Tracing mutations in a nanobody against a Mycoplasma single-stranded DNA-binding protein

Target sequence: MVNQVFLIGRLVRNPELFETANKTEVAKITLAIQKGYKNQDGIYEVDYINCTLWRGIAKSICDYCKKGDTIAVRGKLESNRYEKDGKMVYSTDVIAEKISFISSKKEEIKKEIE

Starting nanobody: DVQLVESGGGVVQPGGSLRLSCVASGYPFSDLAMGWYRQAPGKEREKVAHIDPLDVTGYADSAKGRFTISRDESKNTVYLQMNSLRPEDTAAYYCRALNVPRLLPYWGQGTLVTVSS

Folding the sequences together gives this model.
Amino acid sequence: MVNQVFLIGRLVRNPELFETANKTEVAKITLAIQKGYKNQDGIYEVDYINCTLWRGIAKSICDYCKKGDTIAVRGKLESNRYEKDGKMVYSTDVIAEKISFISSKKEEIKKEIE
Amino acid sequence: DVQLVESGGGVVQPGGSLRLSCVASGYPFSDLAMGWYRQAPGKEREKVAHIDPLDVTGYADSAKGRFTISRDESKNTVYLQMNSLRPEDTAAYYCRALNVPRLLPYWGQGTLVTVSS
């Protein structure tokens, strides 16, 4: 059985660390991932992919990353369902298992803003 | 939750310019991916330009070189500067926001642009 996801993208906001009721550290991030092809209008669209980070990797991303940083995420898909307002809600979530920091593009952008 | 109010539309001669504004409220502006769309009578709505929370911009082929999207976080406002306007730019122009963490789209009411001689 195989369940693997590999993402490379830019953080669209600063990561924030919070705790669950059981004192488990968690962070939720959103990656901006530009498509490799143009749509009918000639625009490269962007996918925004939400990822959940637990425990040590949640703390690490909050300690070392900020808005605009490029990171790689290795993780898995997790199916969830829950009841909201009397209806079932279904989601497929990205759960990060490992992150790698890739931040060279941020430095190039800073130099151009002079 | 996100509310959008467009302004700046009007009637202009070919070759003229207009600047559209869209004021956003009800969500942190820095977390919104913003865009401009247009719909001419009898046509499908089409994307014109976008700007995301990282200030990355994209333009439709029909807009490149003539239109510029920008934003001002201090005013919670996104702009579309439209130069060298043509009769085919005549349309209702709509501001769209995507609240990035929730991936929910929100639309403004639209502002009419008419380019005629």
């Amino acid at each position: 059985m195989v369940n693997q996801v590999f993402l490379i993208g830019r953080l669209v906001r600063n990561p924030e660390l919070f705790e669950t009721a059981n004192k488990t550290e968690v962070a939720k991030i959103t990656l901006a991932i530009q498509k490799g092809y143009k749509n009918q209008d000639g625009i490269y669209e962007v996918d925004y992919i939400n990822c959940t980070l637990w425990r040590g990797i949640a703390k690490s991303i909050c300690d070392y990353c900020k808005k605009g940083d490029t990171i790689a995420v290795r993780g898995k898909l997790e199916s969830n369902r829950y009841e909201k307002d009397g209806k079932m809600v279904y989601s497929t979530d990205v759960i990060a298992e490992k992150i790698s920091f890739i931040s060279s593009k941020k430095e190039e952008i800073k130099k151009e803003i002079e | 939750d996100v509310q959008l109010v467009e302004s700046g539309g009007g009637v202009v001669q070919p070759g003229g310019s207009l600047r559209l504004s869209c004021v956003a409220s009800g969500y942190p502006f820095s977390d919104l991916a913003m865009g401009w769309y247009r719909q001419a009578p009898g046509k499908e709505r089409e994307k014109v330009a976008h700007i995301d929370p990282l200030d990355v911009t994209g333009y439709a082929d029909s807009a490149k070189g003539r239109f510029t999207i920008s934003r001002d976080e201090s005013k919670n406002t996104v702009y579309l500067q439209m130069n060298s306007l043509r009769p085919e730019d005549t349309a209702a122009y709509y501001c769209r926001a995507l609240n990035v963490p929730r991936l929910l789209p929100y639309w403004g009411q639209g502002t009419l642009v008419t380019v005629s001689s």

The site on this single-stranded DNA-binding protein combined strand residues, including Arg10, Val46, Tyr48 and Asn50, with loop residues such as Val12, Arg13, Asp41 to Glu45, and Lys67. Numbering runs sequentially along each chain, with no antibody scheme. All structures and binding effects here came from computation rather than experiment. Mutations are always in the nanobody, and each design was compared with the best so far, called the reference.

Our model suggested that aspartate 31 to glutamate with aspartate 52 to tyrosine greatly hindered recognition of the target. Asp31 in CDR1 had only grazed the target's Arg13, and Asp52 in CDR2 its Tyr48. The mutant could not be placed reliably, so contacts offered no explanation, and I discarded it.

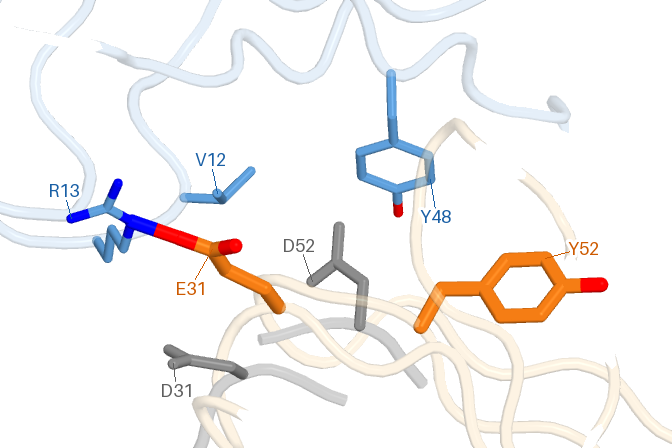
Aspartate 31 to glutamate and aspartate 52 to tyrosine near Arg13 and Tyr48, with old side chains gray, new ones orange and target residues blue. Throughout, dashed lines are the polar contacts of just the one model drawn; the discussion ignores those that don't recur across predictions.

The predicted outcome of aspartate 31 to leucine with leucine 98 to phenylalanine was a large loss of engagement. Leu98 in CDR3 had rested against the target's Tyr48. Again no trustworthy pose emerged. Removing an acid near the target's Arg13 or crowding Tyr48 could each have hurt, and neither mutation was kept.

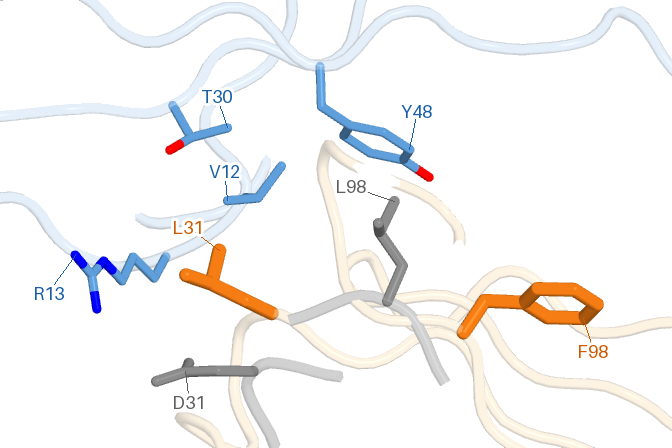
Aspartate 31 to leucine and leucine 98 to phenylalanine, with target Val12, Arg13, Thr30 and Tyr48.

If I had to sum up the prediction for serine 30 to tryptophan with leucine 98 to glutamine, it'd be much worse. Ser30 in CDR1 had hydrogen-bonded through its backbone to the target's Lys67, and Leu98 had leaned on Tyr48. Neither replacement held a stable contact. A bulky ring may have shifted the loop, or the polar glutamine may have packed poorly. The starting design remained the reference.

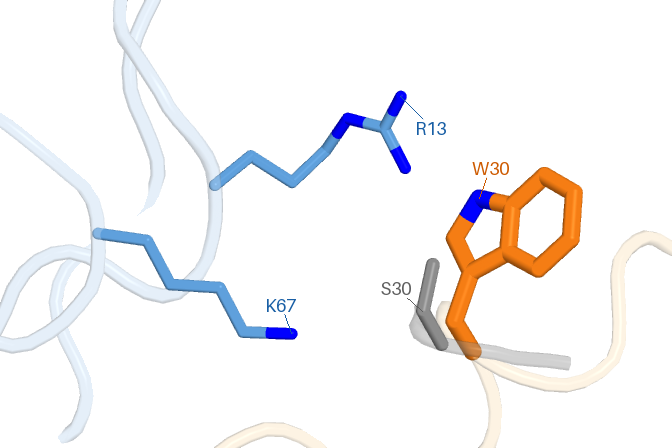
Serine 30 to tryptophan, with target Arg13 and Lys67.

Our model suggested that histidine 50 to phenylalanine with leucine 103 to glutamine enhanced recognition. His50 in CDR2 had only brushed the target's Ile43, Tyr44 and Glu45, whereas Phe50 packed against Ile43 and Val46, natural partners for a nonpolar ring. Gln103 in CDR3 kept the leucine's packing on the target's Tyr48 and added a hydrogen bond to its backbone. Elsewhere, the nanobody's Leu54 reached Leu11, and its Lys47 and Ala60 engaged Asp41. Either mutation could have driven the gain, and both entered the reference.

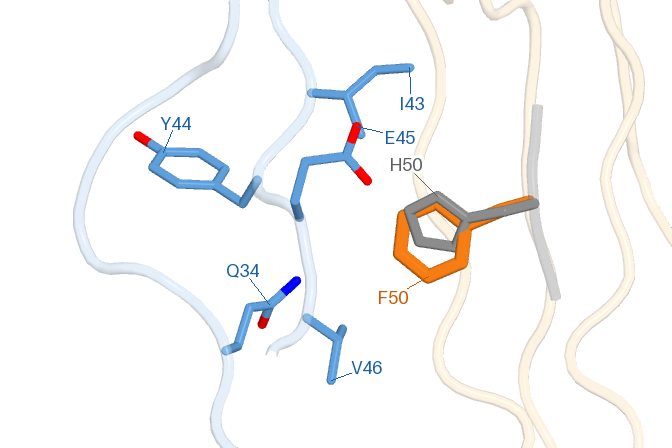
Histidine 50 to phenylalanine, with target Gln34 and Ile43 to Val46.

For aspartate 31 to glutamate with glutamine 103 to histidine, the computed outcome was an improvement. In the reference, Asp31 now formed a salt bridge with the target's Arg13. The longer glutamate kept that bridge and also packed against the arginine, while His103 reproduced the glutamine's contacts with Tyr48. Both were carried forward. Glu31 had also been in the first design, which cast suspicion on Tyr52 there, although the background differed.

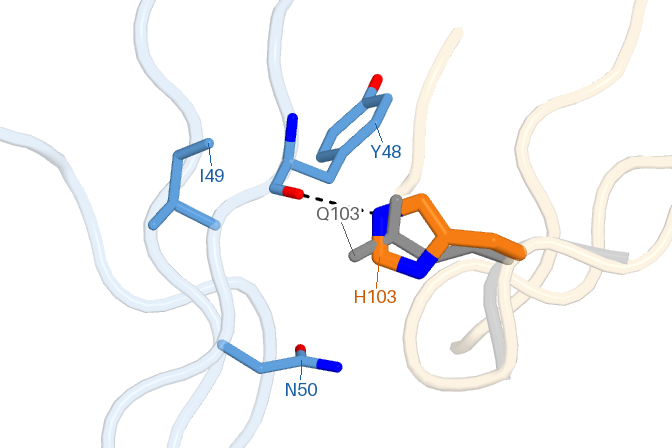
Glutamine 103 to histidine, with target Tyr48, Ile49 and Asn50.

In a word, proline 101 to tryptophan was predicted to be neutral. This CDR3 position traded packing on the target's Arg13 for packing on Lys28 and Asn50, while its backbone hydrogen bond to Asn50 survived. The exchange apparently broke even, and Pro101 stayed.

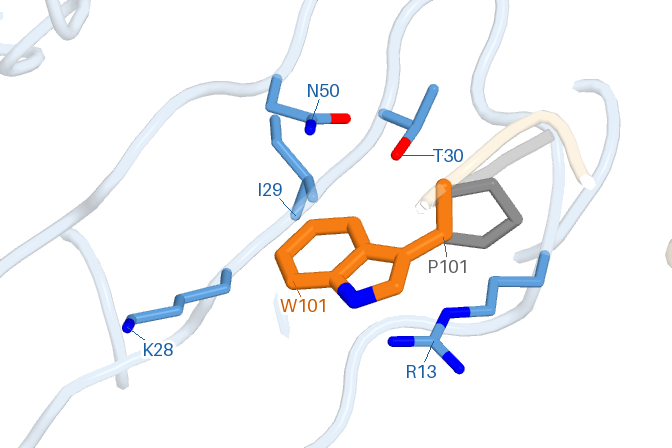
Proline 101 to tryptophan, with target Arg13, Lys28, Thr30 and Asn50.

The model suggested that phenylalanine 50 to leucine with proline 101 to tyrosine strongly hindered recognition. Tyr101 kept the proline's contacts and added packing on the target's Asn50, but Leu50 lost its hold on Ile43 and Val46. Since position 101 had tolerated a large ring, I suspected that the smaller leucine could not fill the space, though it was never tested alone. I kept neither.

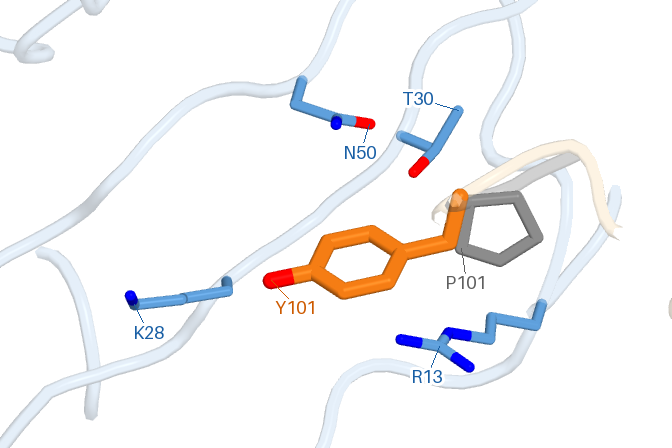
Proline 101 to tyrosine, with target Arg13, Lys28, Thr30 and Asn50.

The expected outcome of proline 53 to valine with leucine 54 to phenylalanine was a heavy loss. Locally, CDR2 touched more of the target. Val53 kept the backbone bond to Lys67 and gained Val12, while Phe54 added Ala32 and Gly68 to the leucine's contacts with Arg10, Leu11, Val12 and Lys67. However, the nanobody's Phe50 lost Val46, and its Asp52 lost a hydrogen bond to Tyr48. Extra bulk or the missing proline may have displaced the loop, and the reference stood.

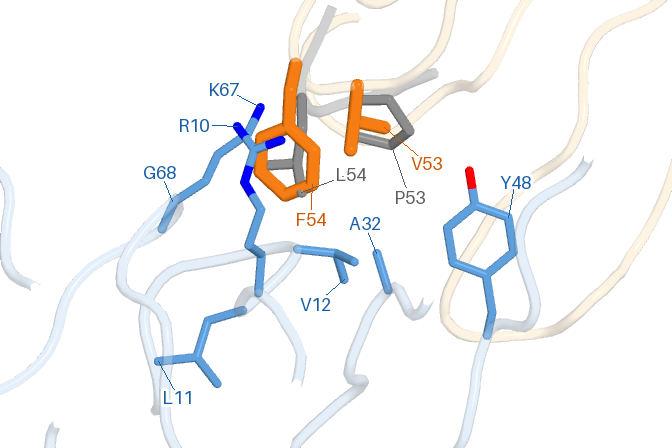
Proline 53 to valine and leucine 54 to phenylalanine, with target Arg10 to Val12, Ala32, Tyr48, Lys67 and Gly68.

My one-word summary of the prediction for alanine 33 to glutamine would be better. In the reference, this CDR1 alanine scarcely reached the target's Tyr48, whereas glutamine hydrogen-bonded to it. As a lone mutation, it earned the credit, probably because its longer, polar side chain bridged the gap. This became the reference.

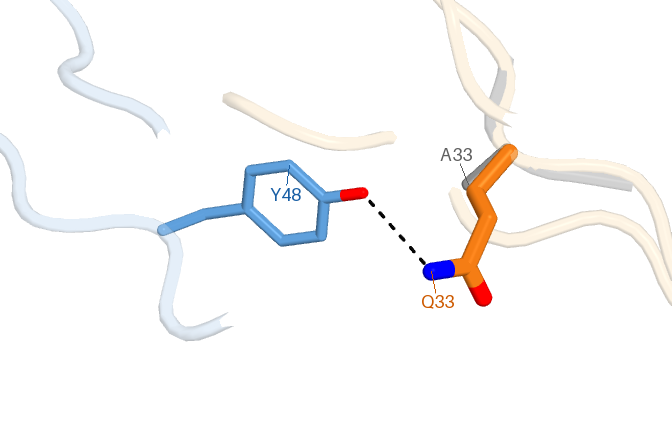
Alanine 33 to glutamine, with target Tyr48.

Our model suggested that glutamine 33 to arginine did not appreciably affect recognition. Arginine kept a hydrogen bond to the target's Tyr48, packed on it, and formed a salt bridge with Glu45. Meanwhile, the framework's Lys47 lost packing on Glu45 and Ala60 lost Ile43. The gains and losses seemingly cancelled, so Gln33 remained.

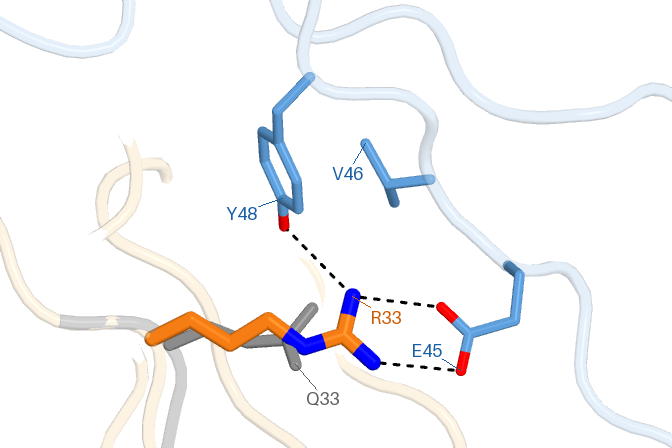
Glutamine 33 to arginine, with target Glu45, Val46 and Tyr48.

The modelled outcome of phenylalanine 50 to arginine with valine 56 to asparagine was a steep loss. Arg50 hydrogen-bonded to the backbone of the target's Tyr44 but gave up packing on Ile43 and Val46. Position 56 in CDR2 was marginal before and after, and the nanobody's Asp52 lost its bond to Tyr48. A charged group plausibly suited that nonpolar patch poorly, and I dropped both mutations.

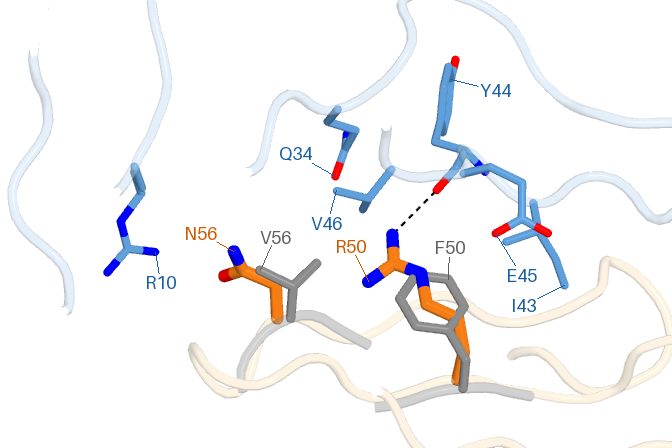
Phenylalanine 50 to arginine and valine 56 to asparagine, with target Arg10, Gln34 and Ile43 to Val46.

Summed up briefly, leucine 54 to methionine with leucine 98 to tryptophan was predicted to be far worse. One leucine had nestled by the target's Val12 and the other against Tyr48. Without a dependable pose for the mutant, I could not tell which mattered, and both leucines stayed.

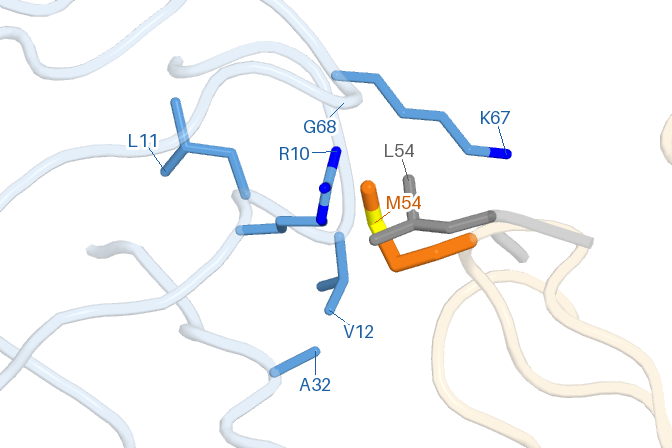
Leucine 54 to methionine, with target Arg10 to Val12, Ala32, Lys67 and Gly68.

The model suggested that histidine 103 to glutamine left recognition about the same. Both residues hydrogen-bonded to the backbone of the target's Tyr48, so they looked interchangeable. That pointed to Glu31 as the likelier source of the gain when it arrived alongside His103. The reference kept histidine.

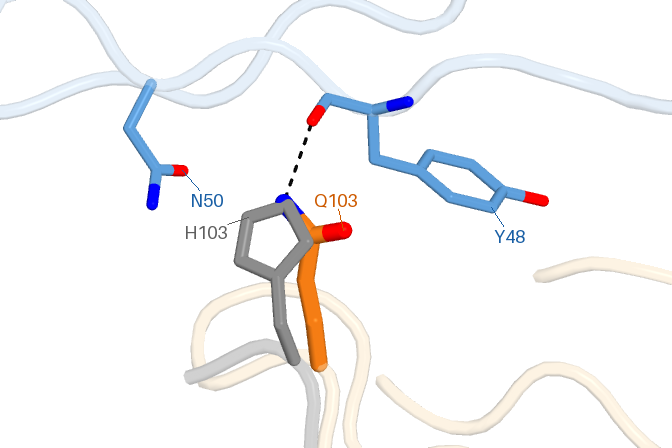
Histidine 103 to glutamine, with target Tyr48 and Asn50.

For aspartate 55 to tyrosine, the computed outcome was essentially no change. Neither side chain at this CDR2 position made lasting contact with the target. The framework's Arg71 no longer sat near the target's similarly charged Lys67, but with no evident benefit, so Asp55 stayed.

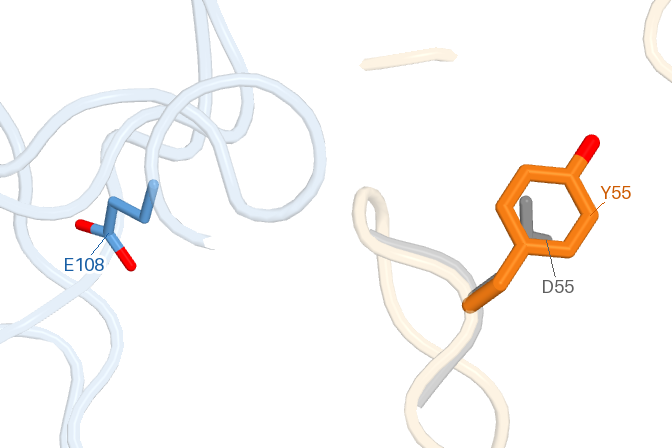
Aspartate 55 to tyrosine, with target Glu108.

If I had to sum up leucine 54 to glutamine with proline 101 to serine, the prediction would be much worse. Gln54 hydrogen-bonded to the target's Arg10 and the backbones of Leu11 and Val12, but stopped packing on Arg10 and Leu11. Ser101 kept the backbone bond to Asn50 while losing Arg13, and the nanobody's Ser30 let go of Lys67. The new hydrogen bonds may not have repaid the cost of stripping water from a polar group and losing packing. Neither mutation was retained.

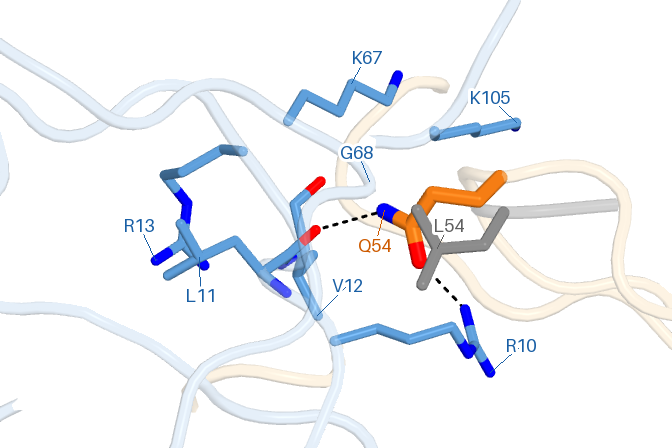
Leucine 54 to glutamine, with target Arg10 to Arg13, Lys67, Gly68 and Lys105.

Our model suggested that proline 53 to lysine with tyrosine 59 to proline severely hindered recognition. Pro53 had made a backbone bond to the target's Lys67, while Tyr59 in CDR2 had only skimmed Gly42 and Ile43. No credible pose resulted. Charge repulsion near Lys67 or backbone distortion from the new proline were possible causes, and the reference was unchanged.

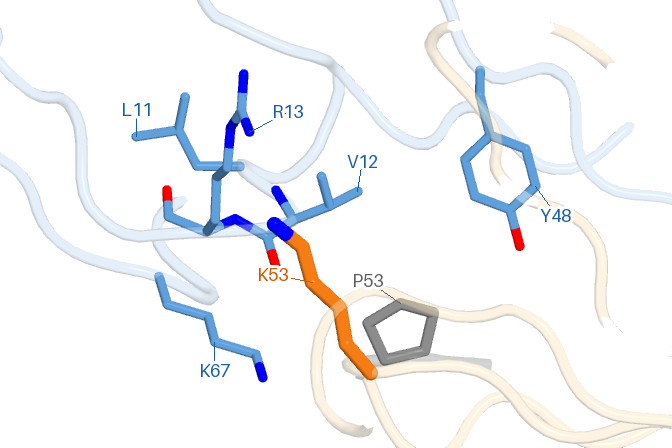
Proline 53 to lysine, overlaid on the earlier design's pose, with target Leu11 to Arg13, Tyr48 and Lys67.

The best design overall was the one that introduced Gln33, and it also carried Glu31, Phe50 and His103. It was predicted to be far better than the start, with a confidently modelled interface.

Final nanobody: DVQLVESGGGVVQPGGSLRLSCVASGYPFSELQMGWYRQAPGKEREKVAFIDPLDVTGYADSAKGRFTISRDESKNTVYLQMNSLRPEDTAAYYCRALNVPRHLPYWGQGTLVTVSS

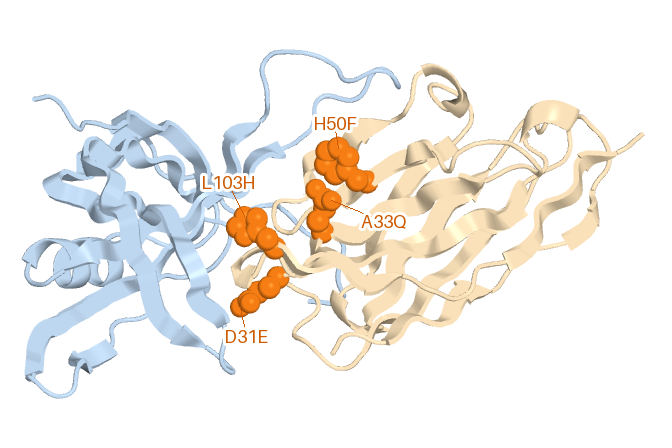
The final complex, with the target pale blue, the nanobody pale orange and side chains that differ from the start as orange spheres.

For this target, the predictions favored surrounding its Tyr48 with a long hydrogen-bonding side chain at nanobody position 33, Asp52, Leu98, Val100, and histidine or glutamine at 103. They also favored glutamate at 31 against the target's Arg13, phenylalanine at 50 on Ile43 and Val46, and leucine at 54 beside Arg10 to Val12. Backbone bonds from positions 30 and 53 to the target's Lys67, from 101 to Asn50 and from 61 to Asp41 rounded out the interface, while positions 55 and 101 each tolerated an aromatic ring.

The predictions argued against shrinking or charging Phe50 and against replacing Pro53, Leu54 or Leu98, though all those warnings came from paired mutations. Extra contacts at one position were not enough when packing or hydrogen bonds were lost elsewhere.